# Nanobody variants against cold shock-like protein CspA

Target, the bacterial cold shock-like protein CspA: MSNQREFGIVKWFNNDKGFGFISPEAGGKDLFAHYSEISGSGHRSLEENQRVSYIAAAGQKGPQATAIEVA

Starting nanobody, numbered sequentially along the chain: QVQLQESGGGLVQPGGSLRLSCAASGFTFSEDIMGWVRQAPGEGREWVSAISQSGGLIYYADSVKGRFTIARDNVKNTLYLLMDSLKSDDTAVYYCARVRGDSSSRKGDPDKWGQGTQVTVSS

Folding the sequences together gives this model.
């Protein structure tokens, strides 16, 4: 069993505070995005309107994007 | 030992107001991003609002923007959601949510498993 990668658009992300929200391209509710979930060894940052891929997961109380990659 | 206790829900008519509270204990409240998540009958969970550690950055879902206000009191370790102009679509169980800034938040750690607080908007 595997989680499928989905695509979304960064609604906004604040690099100083380290969090933001992603809108799924397929529709549905926004996902919380934390900087620690951004894949890679470089800058852990996202920009508004950036297309990303991610694995959707149930967070503590709400949906979260994990393993976030710039598409 | 981490506890989040929601209160302030109830039955209101459309156009009414409610103030939700979330009392937090067992962790350093001021170090975490906090938010409100709701779940309507037969639907998945939805982020309503989120607020940064200091309160300087705030998210609202488009469906509640302009009607709901999130606030936090880092002295009293309390998170608030002031809900105005309530609509039937706001009917849901509302949960207080904690998002830690370290790797433990990635595991979906069971910080709070209470029942939430029910908000019912009906004419």
């Amino acid at each position: 069993m595997s989680n499928q990668r989905e695509f979304g658009i960064v609604k906004w992300f604040n690099n100083d505070k380290g969090f933001g929200f992603i809108s799924p391209e397929a529709g549905g509710k926004d996902l919380f995005a934390h900087y620690s979930e951004i894949s890679g060894s470089g800058h852990r940052s996202l920009e508004e309107n950036q297309r990303v891929s991610y694995i959707a997961a149930a967070g503590q109380k709400g949906p979260q994007a994990t393993a976030i990659e710039v598409a | 030992q981490v506890q989040l206790q929601e209160s302030g829900g109830g039955l209101v008519q459309p156009g009414g107001s409610l103030r939700l509270s979330c009392a937090a204990s067992g962790f350093t409240f001021s170090e975490d991003i906090m938010g409100w998540v709701r779940q309507a009958p037969g639907e998945g969970r939805e982020w309503v609002s989120a607020i940064s550690q200091s309160g300087g950055l705030i998210y609202y879902a488009d469906s509640v923007k302009g009607r709901f206000t999130i606030a936090r009191d880092n002295v009293k370790n309390t998170l608030y959601l002031l809900m105005d102009s309530l609509k039937s679509d706001d009917t849901a169980v509302y949960y207080c949510a904690r998002v830690r800034g370290d790797s433990s938040s990635r595991k979906g750690d069971p910080d709070k498993w209470g029942q939430g607080t029910q908000v019912t908007v009906s004419s």

All structures and effects on binding described here were computed, not measured.

## CDR1 and the neighboring loops

In the first trial, Ile33→Trp was computed to be unfavorable. The binder's Ile33, in CDR1, had rested against Phe19 and Phe32 on the target's strands. With tryptophan there, the nanobody could not be placed reliably. The large indole may have been too bulky for that space, and the starting design remained the current lead.

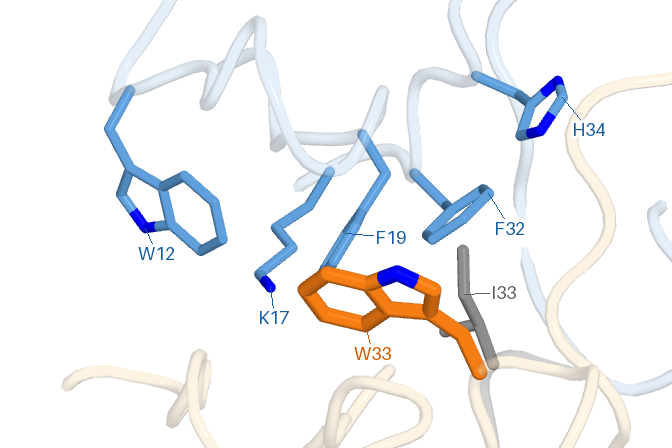
Ile33→Trp overlaid on the earlier pose near target Phe19, Phe32 and His34, with the old side chain gray, the new one orange and target residues blue. Here and below, any dashes link polar atoms that lie close in one sampled model; the text goes by what most predictions agree on, which may be fewer bonds.

Tyr59→Ile + Asp109→Tyr + Asp111→Ser was predicted to be severely damaging. In CDR2, Tyr59 had lain against target Trp12 and Phe21 and hydrogen-bonded to target Asp30, whereas the two CDR3 aspartates only grazed target Gln60. The variant's binding geometry was uncertain. Losing the tyrosine's ring and hydroxyl was a plausible cause, although this trial did not isolate it.

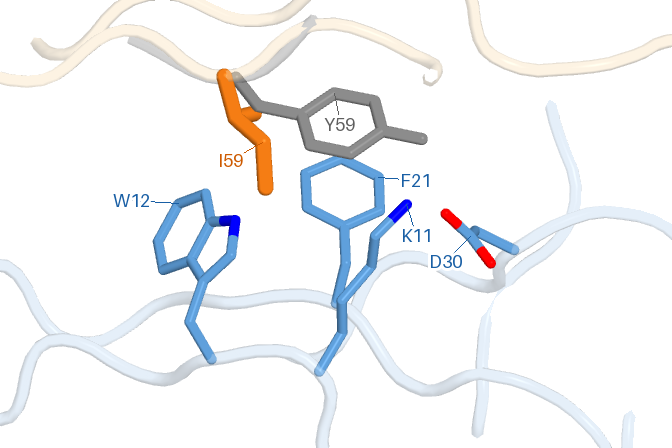
Tyr59→Ile overlaid on the earlier pose beside target Lys11, Trp12, Phe21 and Asp30.

Next, Ser54→Tyr + Ser105→Thr + Asp109→Asn was predicted to destabilize the complex. Ser54 in CDR2 had brushed target Lys17, while in CDR3 Asp109 had skimmed target Gln60 and Ser105 had no consistent partner. No dependable structure emerged, and such sparse contacts did not explain the loss.

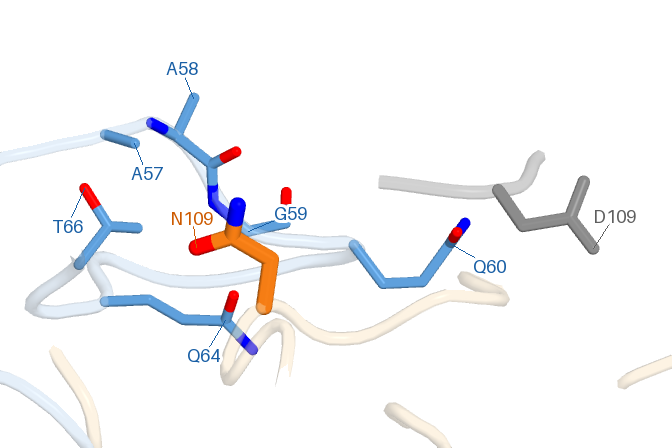
Asp109→Asn overlaid on the earlier pose near target Gly59, Gln60 and Gln64.

The combination Ile33→Tyr + Ala97→Lys + Ser105→Asp was computed to be unfavorable. It put another large ring at binder position 33 and a positive charge at CDR3 position 97, where alanine had touched target Lys61. Crowding or charge repulsion could have contributed, but the modelled complex was too uncertain to tell.

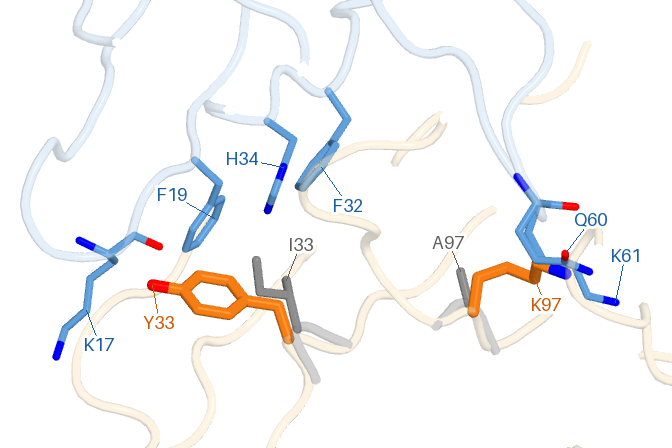
Ile33→Tyr + Ala97→Lys overlaid on the earlier pose near target Phe19, Phe32, Gln60 and Lys61.

## CDR2 and the surface around target Trp12, Lys17 and Phe19

Ser54→Asp + Arg100→Pro + Pro110→Ala was predicted to be advantageous and became the current lead. Where serine had scarcely reached target Lys17, the carboxylate of Asp54 formed a salt bridge with it. CDR3 positions 100 and 110 had no steady partners before or after. Elsewhere, binder Asp102 gained packing and a hydrogen bond with target Tyr35, while binder Val37 and Ala97 lost contact with target Lys61. The charge pair was an appealing explanation, but the proline changes may also have helped by reshaping CDR3.

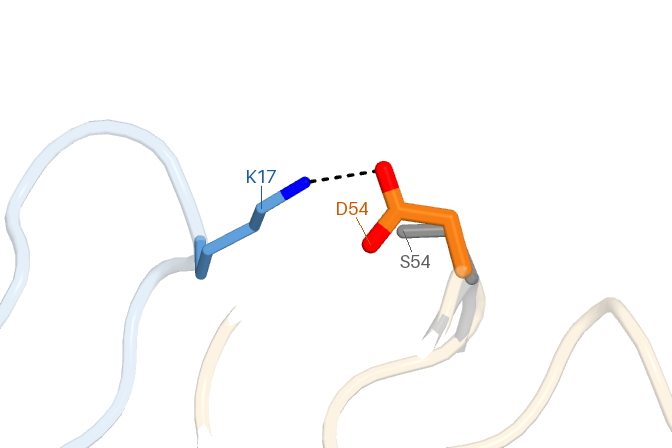
Ser54→Asp beside target Lys17.

On that background, Tyr59→Met was predicted to destabilize the complex greatly. The tyrosine had contacted target Trp12, Phe21 and Asp30, and without it no convincing arrangement was found. This single change suggested that a flexible hydrophobic chain could not replace a flat ring whose hydroxyl also hydrogen-bonded to the target's aspartate.

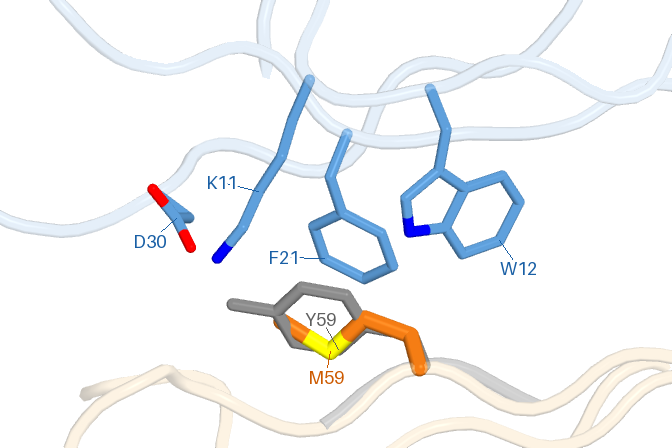
Tyr59→Met among target Lys11, Trp12, Phe21 and Asp30.

Asp54→Ala + Leu57→Gln + Asp102→Ser was computed to be strongly unfavorable. Ala54 gave up the salt bridge to target Lys17, and Ser102 no longer held target Tyr35. In CDR2, Leu57 had spanned target Trp12, Asn14, Lys17 and Phe19. Glutamine kept only the first two, while adding hydrogen bonds to target Asn14 and the backbone of target Phe13. Framework Trp47 also lost its hold on target Pro63. The new polar contacts apparently could not offset these losses.

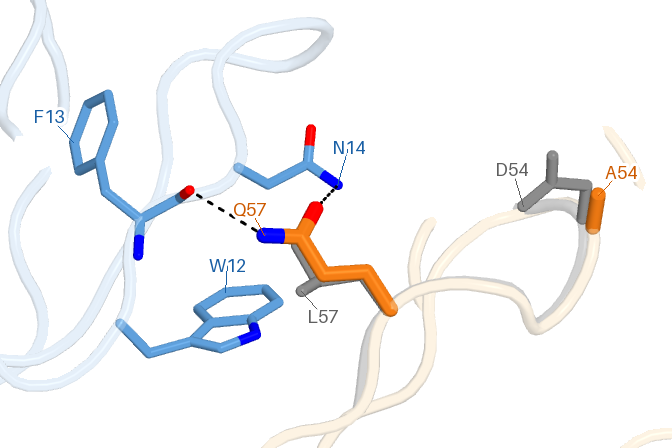
Leu57→Gln + Asp54→Ala near target Trp12, Phe13 and Asn14, with the old binder overlaid on the new pose.

Together, Ile33→Phe + Ala50→Ile + Leu57→His were predicted to be very damaging. Phe33 reached target Lys17 as well as Phe19, and Ile50 in CDR2 touched target Phe19 as well as Phe21. His57, however, only grazed target Trp12. The nanobody shifted, and its Trp47 lost packing with target Gly62 and Pro63, along with a hydrogen bond to the latter's backbone. The extra local contacts may have come at the cost of the overall fit.

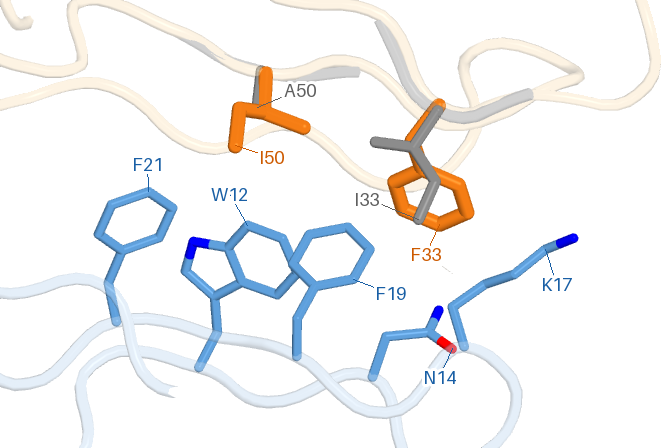
Ile33→Phe + Ala50→Ile near target Lys17, Phe19 and Phe21, with the old binder overlaid on the new pose.

The single change Ile33→Leu was computed to be unfavorable. Both isomers touched target Phe19, but binder Asp102 lost its contacts with target Tyr35, while the backbone of binder Gly101 gained a hydrogen bond to target His34. Since the two side chains are the same size, shape seemed to matter, perhaps through an effect on CDR3.

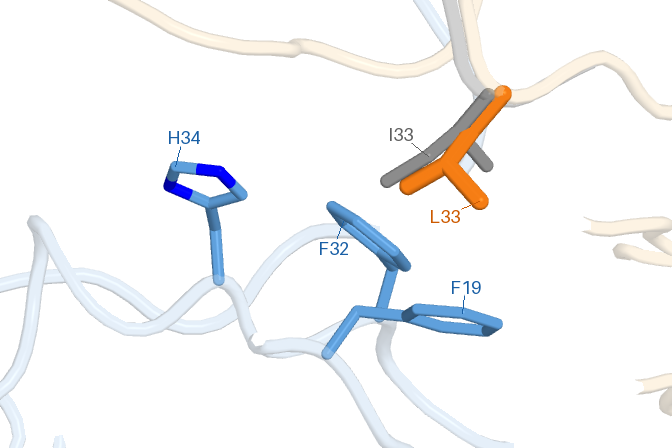
Ile33→Leu beside target Phe19, Phe32 and His34.

The single change Leu57→Ile was computed to be favorable and was carried forward. Isoleucine met the same target residues as leucine: Trp12, Asn14, Lys17 and Phe19. The contacts therefore did not explain the gain, though branching nearer the backbone might have given a snugger, less mobile fit.

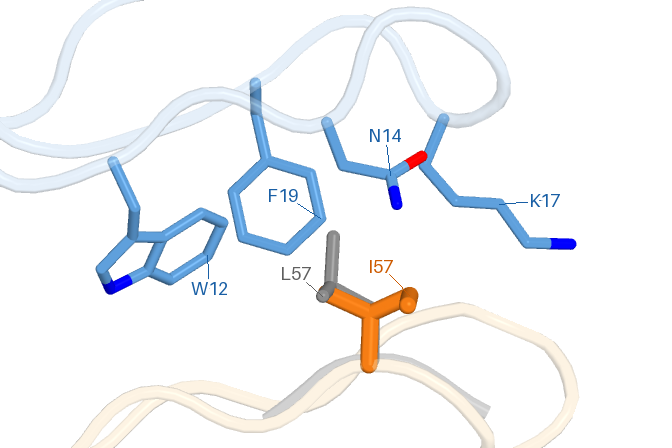
Leu57→Ile against target Trp12, Asn14, Lys17 and Phe19.

## CDR2 and CDR3 across the target's phenylalanines

Ala50→Leu + Gln53→Trp + Val99→Ala + Asp111→Ser was predicted to stabilize the complex, and all four changes entered the current lead. Leu50 reached target Phe19, Phe21 and Phe32, where alanine had met only Phe21. Trp53 in CDR2 lay against target Lys17, which glutamine had hardly touched, and an indole is a natural partner for lysine's long chain and charged tip.

In CDR3, Ala99 kept target Phe32 but lost target Lys61, and Ser111 drew back to a light touch on target Gln60 and Lys61. Binder Pro100 gained contacts with target Phe32 and Gln64, possibly because its smaller neighbor left room. No one change could be credited.

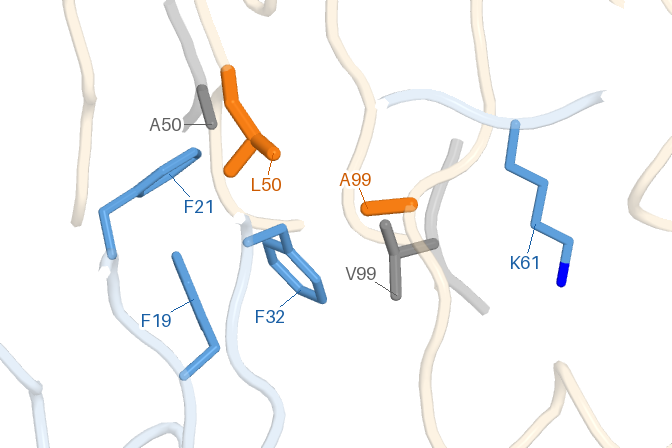
Ala50→Leu + Val99→Ala near target Phe19, Phe21, Phe32 and Lys61.

The reversal Leu50→Ala was predicted to be tolerated, with essentially no difference, so the current lead kept leucine. Alanine again touched only target Phe21. Leucine's wider reach thus appeared to add little, suggesting that the preceding gain arose among the other three changes.

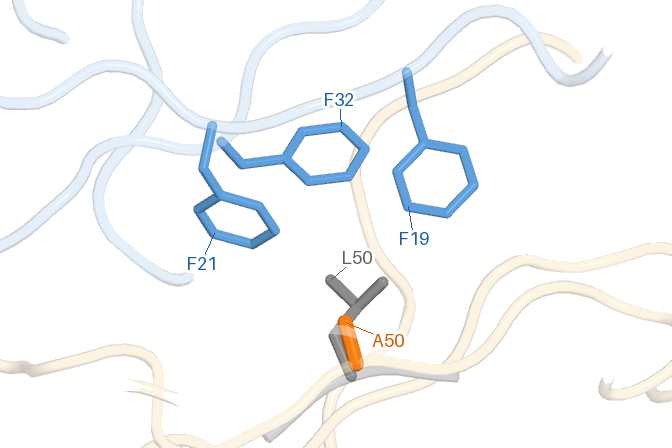
Leu50→Ala beside target Phe19, Phe21 and Phe32.

Tyr59→Arg + Pro100→Val + Asp102→Glu was computed to be highly unfavorable. Arg59 kept target Trp12 but lost target Phe21 and Asp30, forming no salt bridge despite its charge. Val100 lost target Phe32. Glu102 left target Tyr35 and made backbone hydrogen bonds to target Glu37 and Gln64, and binder Ser103 also bonded to that glutamate. These new bonds seemed a poor exchange for the contacts with aromatic residues.

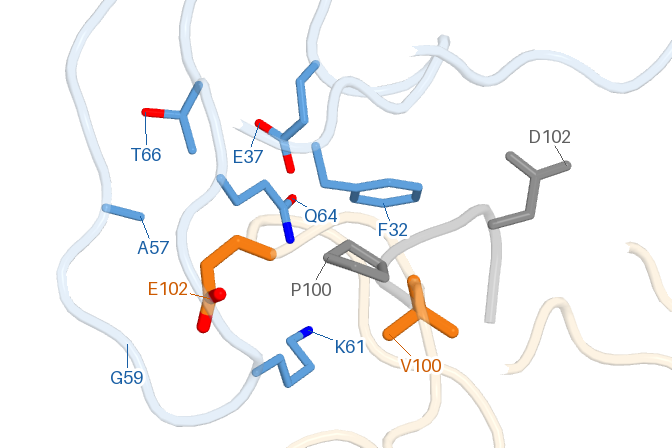
Asp102→Glu + Pro100→Val near target Phe32, Glu37, Lys61 and Gln64, with the old binder overlaid on the new pose.

## The target loops around Lys17 and Gln60

Ser52→Leu + Lys107→Asp + Ser111→Tyr was predicted to be heavily damaging. The small Ser52 in CDR2 had nestled against target Lys17 and Phe19. In CDR3, Lys107 had no regular partner and Ser111 sat at the edge of the interface. Added bulk at 52 or 111 may have interfered, but there was no trustworthy structure to confirm it.

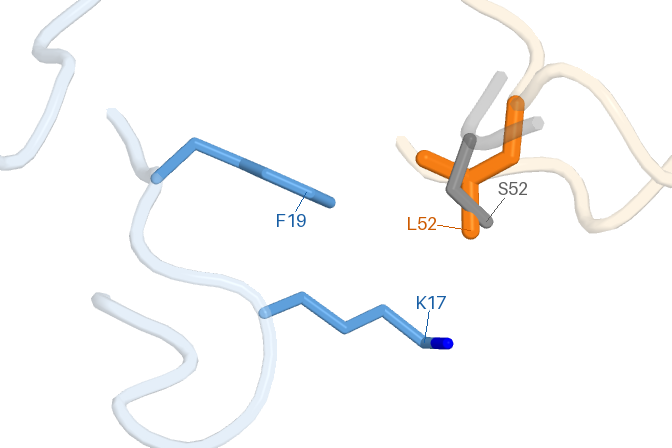
Ser52→Leu beside target Lys17 and Phe19.

The set Asp54→Ser + Ala99→Val + Pro100→Gly + Ser111→Asp was predicted to destabilize the complex markedly. It removed the charge that paired with target Lys17 and the proline ring that met target Phe32, Lys61 and Gln64. Glycine may also have loosened CDR3. The nanobody's placement was unresolved, and the effects could not be separated.

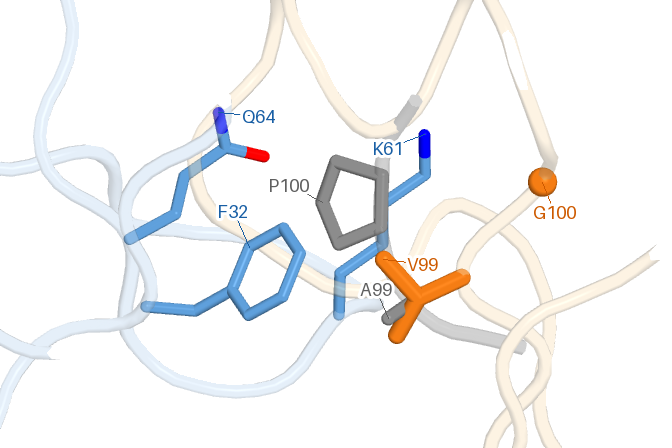
Pro100→Gly + Ala99→Val overlaid on the earlier pose near target Phe32, Lys61 and Gln64.

Ile33→Thr + Asp54→Met + Ser104→Met was computed to be very unfavorable. Threonine kept isoleucine's branching but offered less hydrophobic surface to target Phe19 and Phe32, and Met54 had no charge for target Lys17. Ser104 in CDR3 had made no lasting contact. With no reliable model of this complex, the first two changes were only the likelier causes.

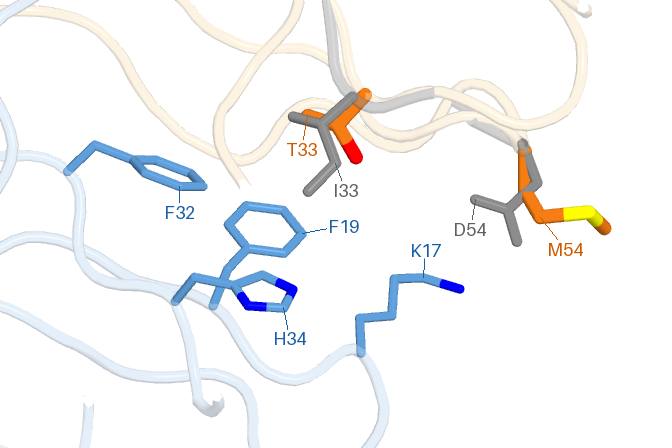
Ile33→Thr + Asp54→Met overlaid on the earlier pose near target Lys17, Phe19, Phe32 and His34.

Ser111→Thr was predicted to be tolerated, leaving the ranking about level. Threonine settled against target Gln60, which serine had only brushed, but the added contact brought no evident benefit. The current lead kept serine.

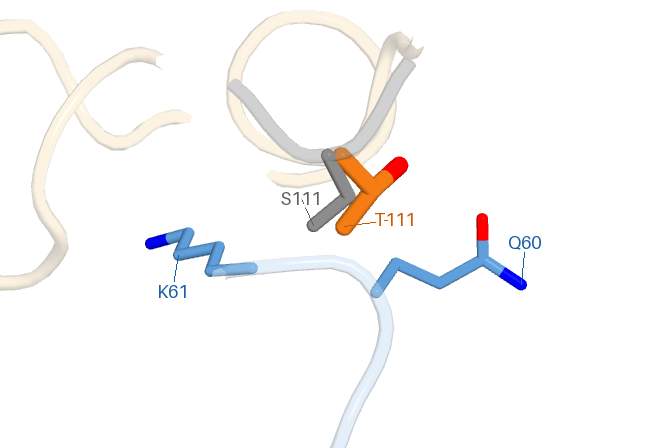
Ser111→Thr beside target Gln60 and Lys61.

## The whole interface

The best design carried Ala50→Leu + Gln53→Trp + Ser54→Asp + Leu57→Ile + Val99→Ala + Arg100→Pro + Pro110→Ala + Asp111→Ser. It was computed to be far more favorable than the start, with moderate confidence in its modelled interface.

Its sequence: QVQLQESGGGLVQPGGSLRLSCAASGFTFSEDIMGWVRQAPGEGREWVSLISWDGGIIYYADSVKGRFTIARDNVKNTLYLLMDSLKSDDTAVYYCARAPGDSSSRKGDASKWGQGTQVTVSS

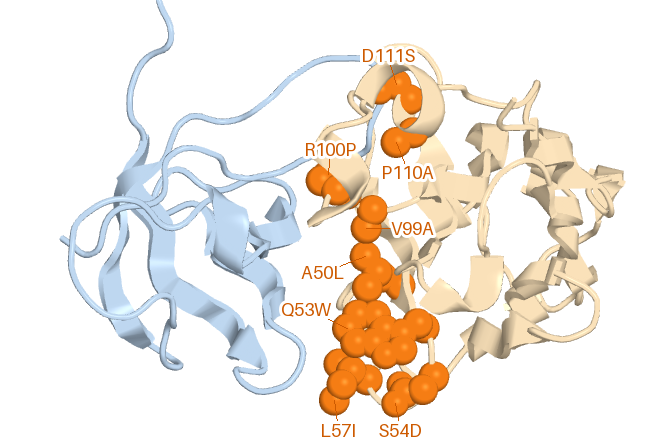
The whole final complex, with the target pale blue, the binder pale orange and side chains that differ from the start as orange spheres.

The predictions favored a binder that covered CspA's aromatic strands with side chains of particular shapes. Single changes gave the clearest support: Ile33 against target Phe19 and Phe32, Ile57 across target Trp12 and Phe19, and Tyr59 on target Trp12 and Phe21 with a hydrogen bond to target Asp30.

Grouped changes gave less direct support for an acidic Asp54 and an aromatic Trp53 at target Lys17, compact Ala99 and Pro100 at target Phe32, and Asp102 at target Tyr35. The framework was never varied, but it supplied packing through Trp47 and Trp113, plus salt bridges from Glu46 to target Lys29 and from Asp62 to target Lys11.

Binder position 50 accepted alanine or leucine, and position 111 serine or threonine. The predictions argued against replacing Tyr59 or enlarging or reshaping Ile33, and against combinations that removed the Asp54 charge or traded packing on the target's aromatic residues for extra hydrogen bonds.